Engineer: The surface the binder covers spans helices, strands and loops on a bacterial DNA-binding transcriptional regulator of the MarR family. The binder is a nanobody, numbered sequentially along its chain.

The target sequence is: MTGSDAYEAAGGLDRVIHEPARLLLTTALHSVDGSDFVFLQNLSGLTKGNLSSHLAKLEQAGYIAVTKTGAGRRARTWVELTGTGRAAVTEHWKHLDRLRALADVPHESADRSGTGP

The starting design is: EVQLVESGGGLVQAGGSLRLSCAASGFTISKYNSYWYRQAPGKQRVVVASIQSSGRTVYSNSVKGRFTISRDNAKNTVYLQMNSLKPEDTAVYYCARGIEGEDDDDLHWGQGTQVTVSS

Predicted complex (target, then binder):
Amino acid sequence: MTGSDAYEAAGGLDRVIHEPARLLLTTALHSVDGSDFVFLQNLSGLTKGNLSSHLAKLEQAGYIAVTKTGAGRRARTWVELTGTGRAAVTEHWKHLDRLRALADVPHESADRSGTGP
Amino acid sequence: EVQLVESGGGLVQAGGSLRLSCAASGFTISKYNSYWYRQAPGKQRVVVASIQSSGRTVYSNSVKGRFTISRDNAKNTVYLQMNSLKPEDTAVYYCARGIEGEDDDDLHWGQGTQVTVSS
């Protein structure tokens, strides 16, 4: 991997996904067909309001689909990654992997001359 | 009257199995999301499994692969099959149901059944 590739990956991070709570939520949803509000709250440790706000942002971005039964109660909320969301999470982790690869590139400080950079 | 009655708890050795039942009356269980929660001594009540009205299931990481939630619509009953039990599974287990069409109501709860797993 070249430094140009890693640099581009860092600049391409999805700002909707790259937030601590939303990264956790989307990563957890990627590993399952779906989940509900009760389980997502238990996983994330977020308050009801904070979880609801993060899910709304993911829904607005088109990354999750929310199915509700009955009149507006989140206790009946089912959450899935959409096809778009699933692809975005996969791409986001590819970008993070490229950034990690940059951290593994040794600093080039070969002892070839001895005086200053 | 809406009622949820849990049964099937007891004392079991680590590695053993138990099957909990949650018999529902006063409503059709398949029209609601059903949950199993547990509360260990001195801990908060936490969800371990759910079965959606659609039949989809969700499990907590601590029980995934060991516990199976299921529903028998003809008997109006939800089950929790608990395999490979560990002492950490010791808790009172509660069945709960979502509320149809009501704002701000909590879940409807059963009275609980004790599960004790000895090492």

How do they meet?

Analyst: Every structure and outcome here is a computed view of the interface, with no laboratory measurement behind it. Binder Y35, V47, S50, Q52 and V58 cover a patch formed by target S35, D36, V38, F39, N42 and W78. Binder R56 pairs with target E80, while binder Y32 and E100 rest against target R76. Each trial is compared with the incumbent, the best design so far.

Engineer: What does R56->E do in the binder's CDR2 loop?

Analyst: It is expected to reduce affinity greatly. Arginine lies against target W78 and forms a salt bridge with target E80, whereas the variant has no reliable predicted placement. Reversing the charge plausibly turns attraction to E80 into repulsion.

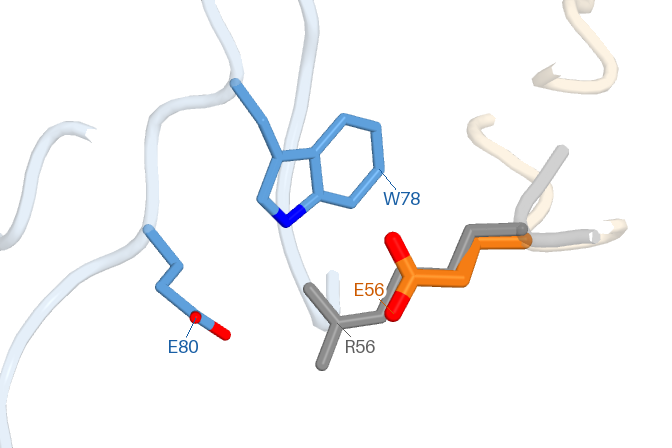
R56->E near target W78 and E80, with the old side chain gray, the new one orange and target residues blue. The close-ups each come from a single predicted structure, whose polar contacts are dashed; the text follows the consensus of the predictions, so the two can differ.

Engineer: And an aromatic ring there, R56->Y?

Analyst: A large drop in affinity is expected again, and the binding geometry is uncertain. Tyrosine could in principle lie against target W78, but it has no positive charge to offer target E80, which may be the trouble.

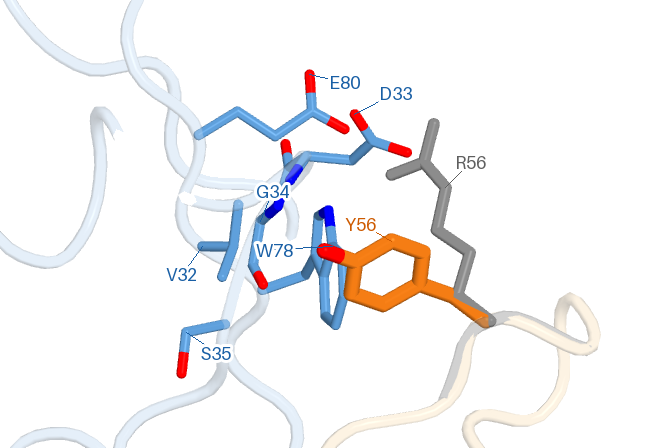
R56->Y laid onto the earlier design's pose, with target S35, W78 and E80.

Engineer: How does Y32->M in CDR1 fare?

Analyst: Predicted affinity stays about the same. Tyrosine leans on target R76, while methionine only grazes target R74 and R76. Elsewhere, binder E102 gains a salt bridge to target K68. The ring appears dispensable, and the starting design remains the incumbent.

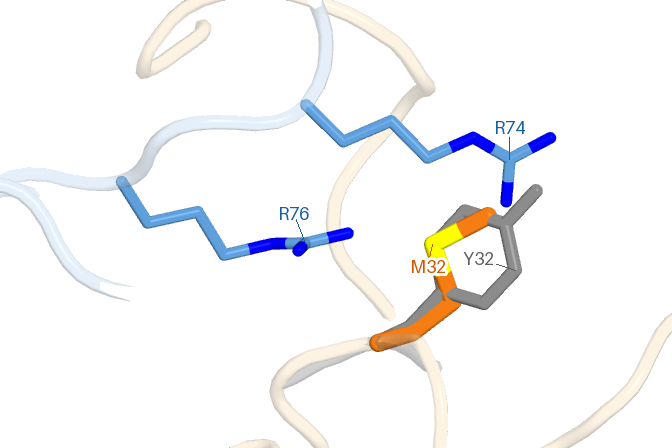
Y32->M with target R74 and R76, the old binder laid onto the new pose.

Engineer: What about removing a charge from CDR3 with E100->Q?

Analyst: That is expected to leave affinity essentially unchanged. Glutamate's contact with target R76 gives way to a light brush with target R74 and A75, and binder D105 gains a salt bridge to target K48. These shifts may offset each other. The substitution is not kept.

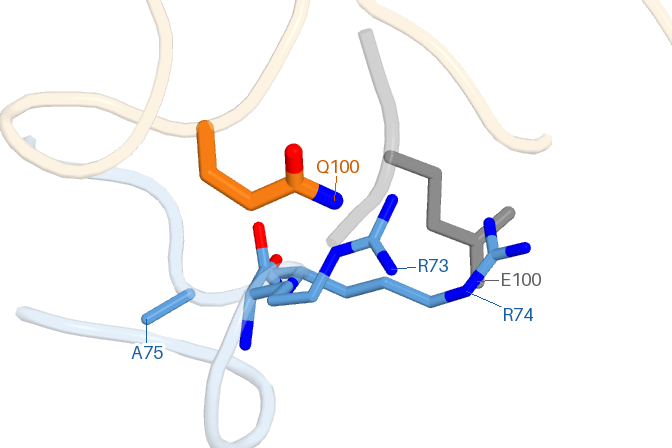
E100->Q with target R73, R74 and A75, the old binder laid onto the new pose.

Engineer: And E100->W at the same position?

Analyst: This substitution is expected to reduce affinity sharply. Glutamate sits against target R76, but the tryptophan variant cannot be placed with confidence. Since neutral glutamine is tolerated, bulk is a likelier cause than lost charge.

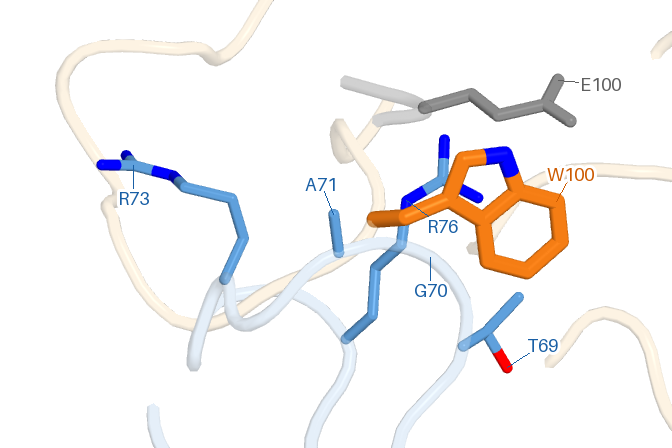
E100->W laid onto the earlier design's pose, with target T69, R73 and R76.

Engineer: What comes of combining S53->T in CDR2 with I99->Y in CDR3?

Analyst: Together they are expected to enhance affinity, and both enter the incumbent. Serine has no stable target contact, whereas threonine settles against target R76. Isoleucine skims that arginine, and tyrosine finds no lasting partner. Binder E100 also gains contact with target R74. This trial alone cannot divide the credit.

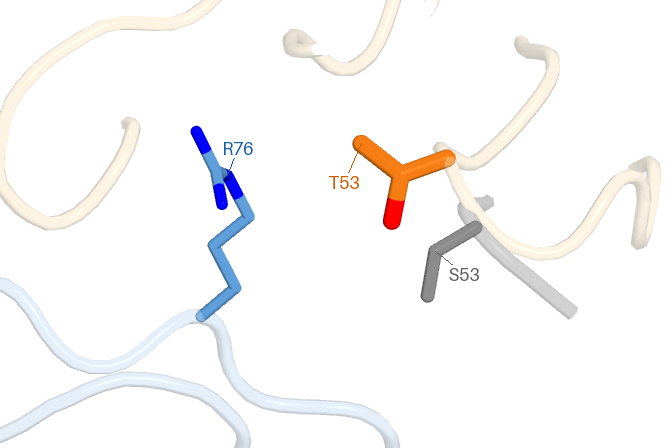
S53->T beside target R76.

Engineer: Suppose T53->S restores the serine while binder Y99 stays?

Analyst: Affinity is expected to fall, so threonine is retained. Serine forms a hydrogen bond to target R76 in place of threonine's packing, and binder E100 shifts from target R74 toward A75, R76 and the T77 backbone. With position 53 isolated, the result suggests that threonine's extra methyl group, set against the long arginine side chain, is worth more than that hydrogen bond.

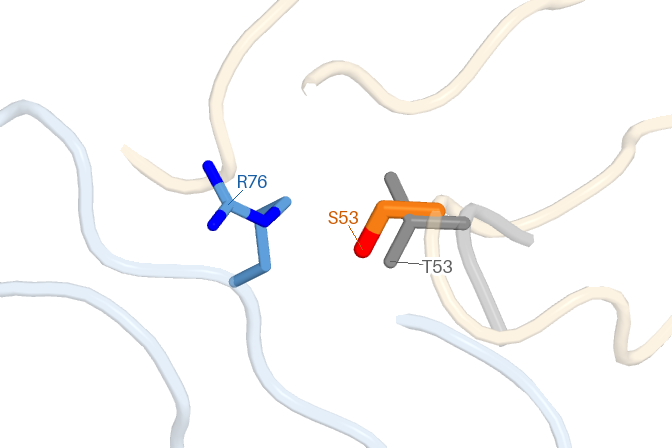
T53->S beside target R76.

Engineer: How about neighbouring aspartates in CDR3, E100->D and G101->D?

Analyst: The pair is expected to reduce affinity. Binder E100 has a salt bridge with target R74. The shorter D100 instead lies among target D36, F37, R76 and T77, with hydrogen bonds to the target backbone. Position 101 makes only glancing contact either way. Losing the bridge and approaching the like charge of target D36 may outweigh the new contacts, though neither substitution is isolated.

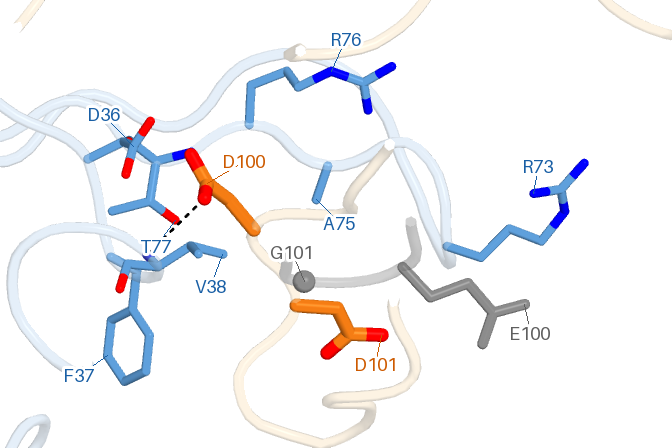
E100->D and G101->D with target D36, F37, R76 and T77, the old binder laid onto the new pose.

Engineer: What happens with Y99->P in that loop?

Analyst: Proline is expected to enhance affinity, and it is carried forward. Where tyrosine has no consistent contact, proline rests on V38 in a target helix. Binder E100 trades packing against target R74 for a backbone hydrogen bond to R76. Binder E102 gains a backbone hydrogen bond to target K48 and a salt bridge with K68. Proline restricts the backbone, so it may hold CDR3 in a shape that suits these basic residues.

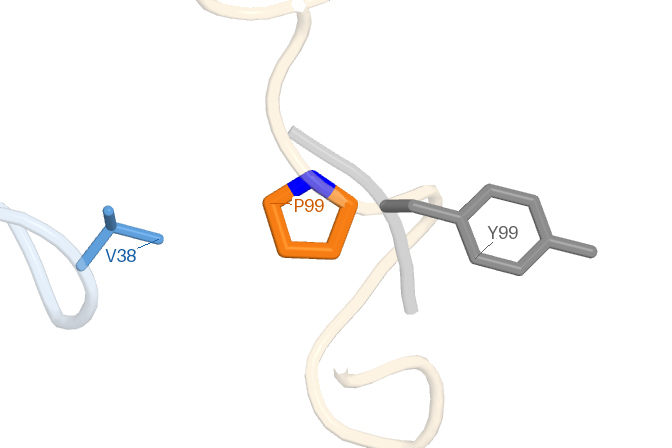
Y99->P beside target V38.

Engineer: Further along CDR3, what does E102->W do?

Analyst: The prediction is reduced affinity. Glutamate bridges to target K68 and has hydrogen bonds with target K48, A75 and T77. Tryptophan lies against target F37, K48 and T77, but of those polar links it keeps only the backbone bond to K48. Binder E100 also loses its salt bridge to target R74. Added packing apparently cannot replace this polar network.

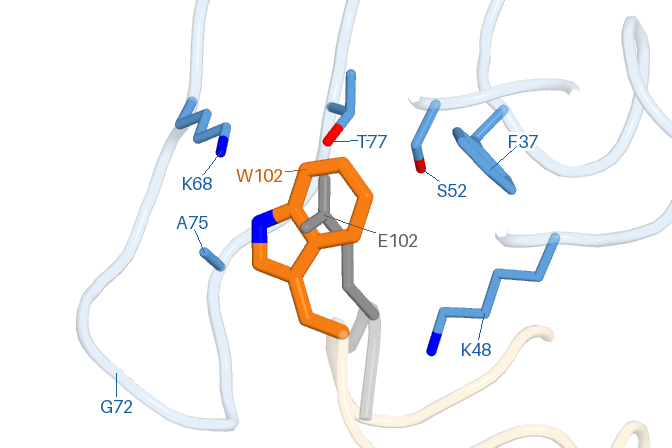
E102->W with target F37, K48, K68, A75 and T77.

Engineer: Back in CDR2, what about V58->I?

Analyst: It is expected to enhance affinity and joins the incumbent. Valine touches target S35, F39 and W78, and isoleucine keeps those contacts while also reaching target D36. One more carbon probably fills this partly aromatic patch more completely, while preserving valine's branching next to the backbone.

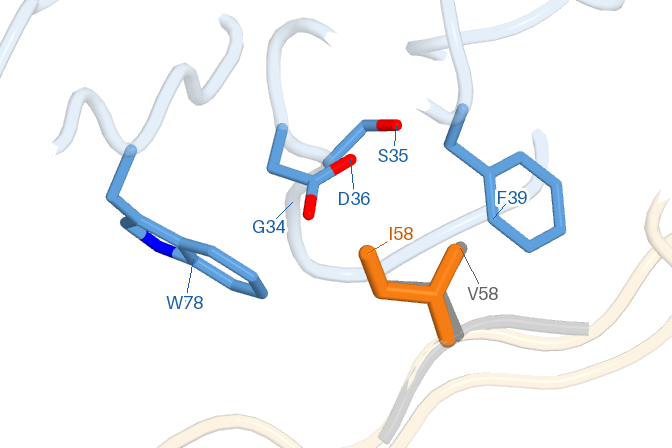
V58->I with target S35, D36, F39 and W78.

Engineer: And I58->L together with P99->R?

Analyst: That combination is expected to reduce affinity. Leucine meets the same target residues as isoleucine. Arginine gives up proline's contact with target V38 and brings a positive charge near target K48, while CDR3's backbone hydrogen bonds rearrange. Repulsion and altered loop shape are plausible causes, but leucine's different branching could contribute too.

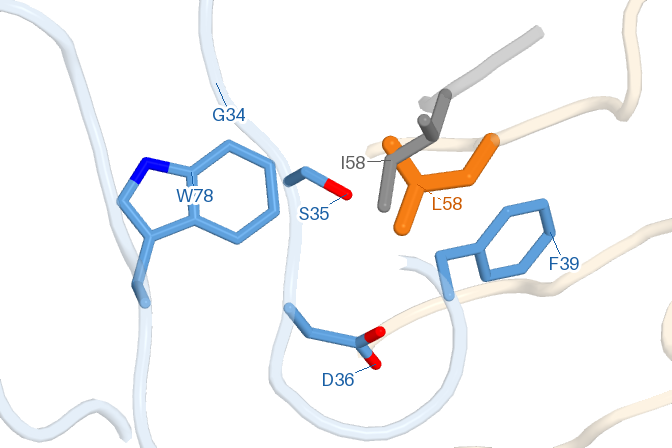
I58->L with target S35, D36, F39 and W78.

Engineer: What follows from G101->Q with L107->M, both in CDR3?

Analyst: Little change in affinity is expected, so neither is kept. Both positions go from faint to closer contact, glutamine with target R73 and methionine with target V38. Other contacts appear, including binder Y37 against target N42, but binder S50 leaves target F39 and binder P99 leaves target V38. Gains and losses seem to balance.

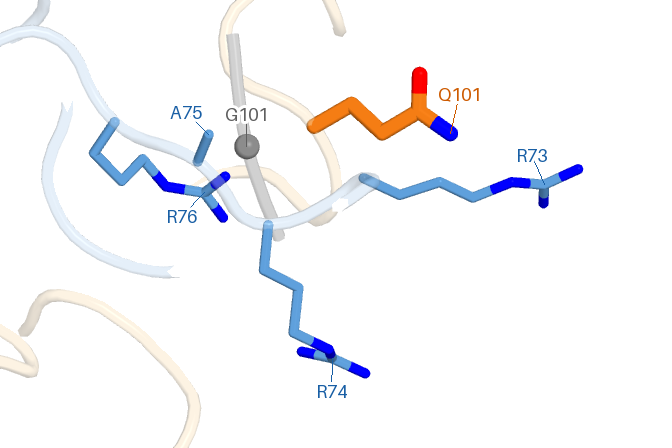
G101->Q with target R73, R74, A75 and R76.

Engineer: How does the aliphatic substitution R56->L compare?

Analyst: It is expected to reduce affinity severely. Leucine still lies against target W78, but the salt bridge to target E80 is gone. Binder I58 also loses contact with target D36, and binder N61 loses its hydrogen bond to target S31. Alongside the glutamate and tryptophan-adjacent tyrosine variants, this suggests that arginine's charge pairing matters beyond simply covering W78.

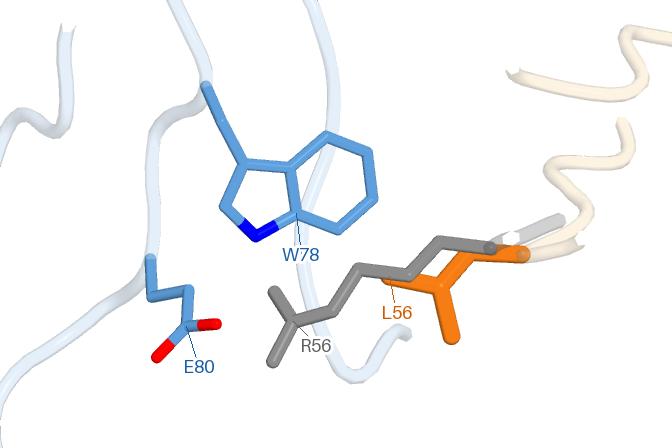
R56->L with target W78 and E80.

Engineer: What if position 58 takes a charge, with I58->R?

Analyst: Predicted affinity drops steeply. Arginine keeps target S35 and F39, hydrogen bonds to that serine and reaches target V32, but it abandons isoleucine's contacts with D36 and W78. The bond from binder N61 to target S31 also disappears. A long, charged side chain seems poorly matched to this compact patch.

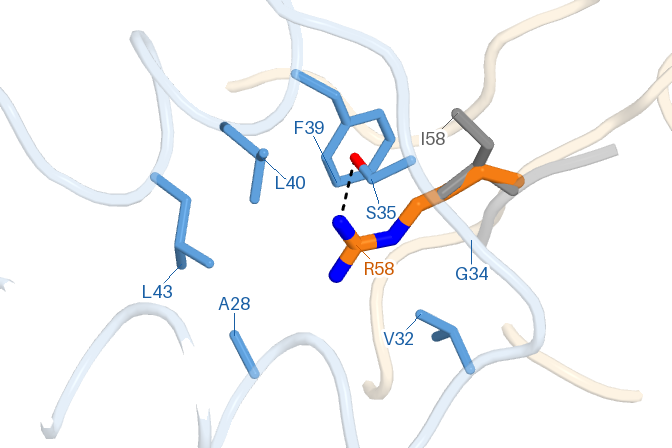
I58->R with target V32, S35 and F39.

Engineer: And its neighbour, Y59->L?

Analyst: Affinity is expected to hold roughly level, and the incumbent stands. Tyrosine and leucine both merely skim target V32 and F39, although binder S60 gains contact with F39 in the variant. Position 59 appears peripheral enough to accept either.

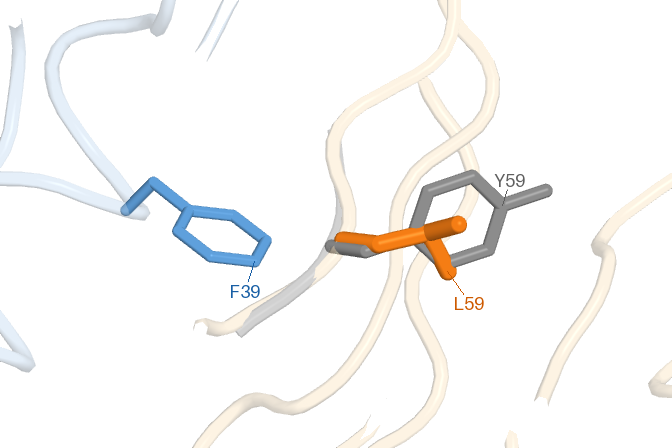
Y59->L beside target F39.

Engineer: What does the charge reversal K31->E do in CDR1?

Analyst: It makes no appreciable difference to predicted affinity and is not adopted. Both residues form a hydrogen bond to target R76 through their backbone, which probably explains why the side chain's charge matters so little.

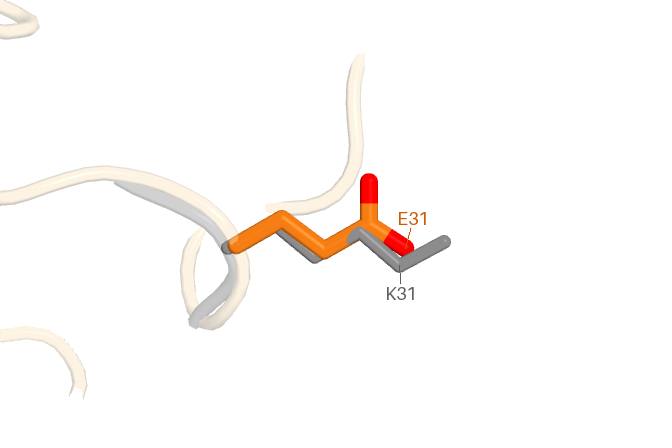
K31->E, with no target residue close enough to be drawn.

Engineer: What about an aromatic side chain in CDR2, I58->W?

Analyst: Tryptophan is expected to reduce affinity greatly. Isoleucine fits against target S35, D36, F39 and W78, while this variant has no dependable binding arrangement. The ring may be too large for the space, though there are no reliable contacts to confirm that.

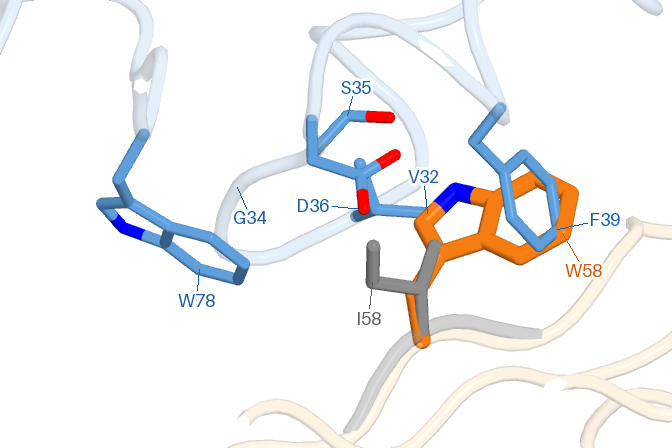
I58->W laid onto the earlier design's pose, with target S35, D36, F39 and W78.

Engineer: And the chemically conservative pair I58->L and E100->D?

Analyst: These are expected to reduce affinity. Leucine keeps target S35, F39 and W78 but loses D36. Aspartate keeps the salt bridge with target R74 but loses the backbone hydrogen bond to R76. Binder framework residues N61 and K64 also lose their hydrogen bonds to target S31. Branching and reach may both matter, but their effects are not separated.

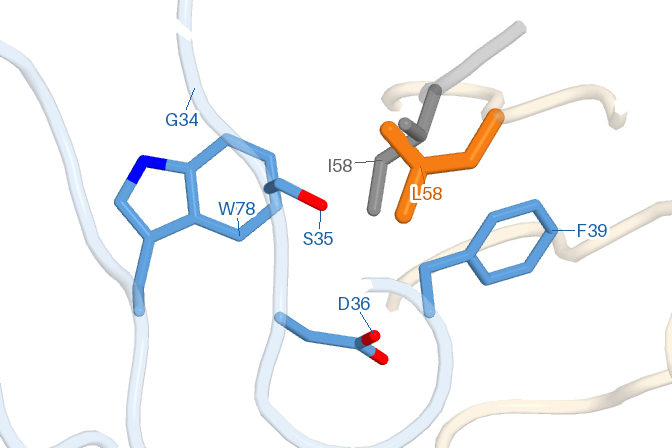
I58->L with target G34, S35, D36, F39 and W78.

Engineer: Which design ranks highest overall?

Analyst: The incumbent carrying S53->T, V58->I and I99->P relative to the start. Together these are expected to enhance affinity greatly, and the interface is predicted with confidence.

Its sequence is: EVQLVESGGGLVQAGGSLRLSCAASGFTISKYNSYWYRQAPGKQRVVVASIQTSGRTIYSNSVKGRFTISRDNAKNTVYLQMNSLKPEDTAVYYCARGPEGEDDDDLHWGQGTQVTVSS

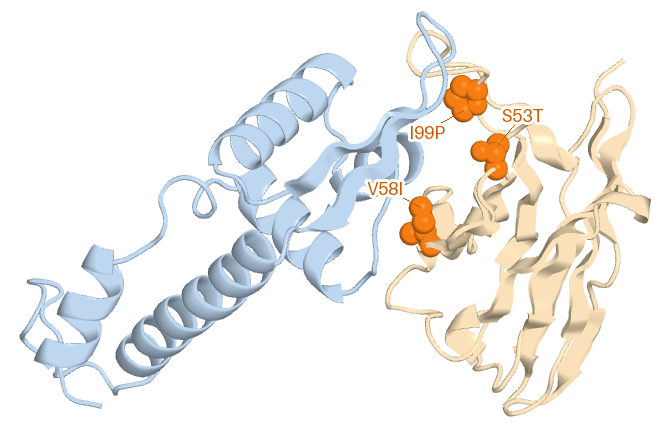
The whole final complex, with the target pale blue, the binder pale orange and side chains that differ from the start as orange spheres.

Engineer: So what does this target want from a binder?

Analyst: In CDR2, the predictions favor arginine at 56 to cover target W78 and pair with E80, isoleucine at 58 to fit against target F39 and W78, and threonine at 53 against target R76. Around them, binder Y35 and Q52 hydrogen bond to target D36, and binder V47 and S50 cover target F39, though no trial varies those positions.

In CDR3, they favor proline at 99 against target V38, followed by acidic residues facing the target's basic ones: binder E100 with target R74, E102 with K68, and D105 with K48. The charge at 100 may be optional, since glutamine is tolerated in the starting design. Binder positions 31, 32 and 59 accept the substitutions tried.

The predictions argue against replacing binder R56, putting arginine or tryptophan at 58, or putting tryptophan at 100 or 102. Less directly, the paired substitutions caution against like charges near target D36 and K48. Overall, they favor side chains of matching size and charge over those that simply touch more of the target.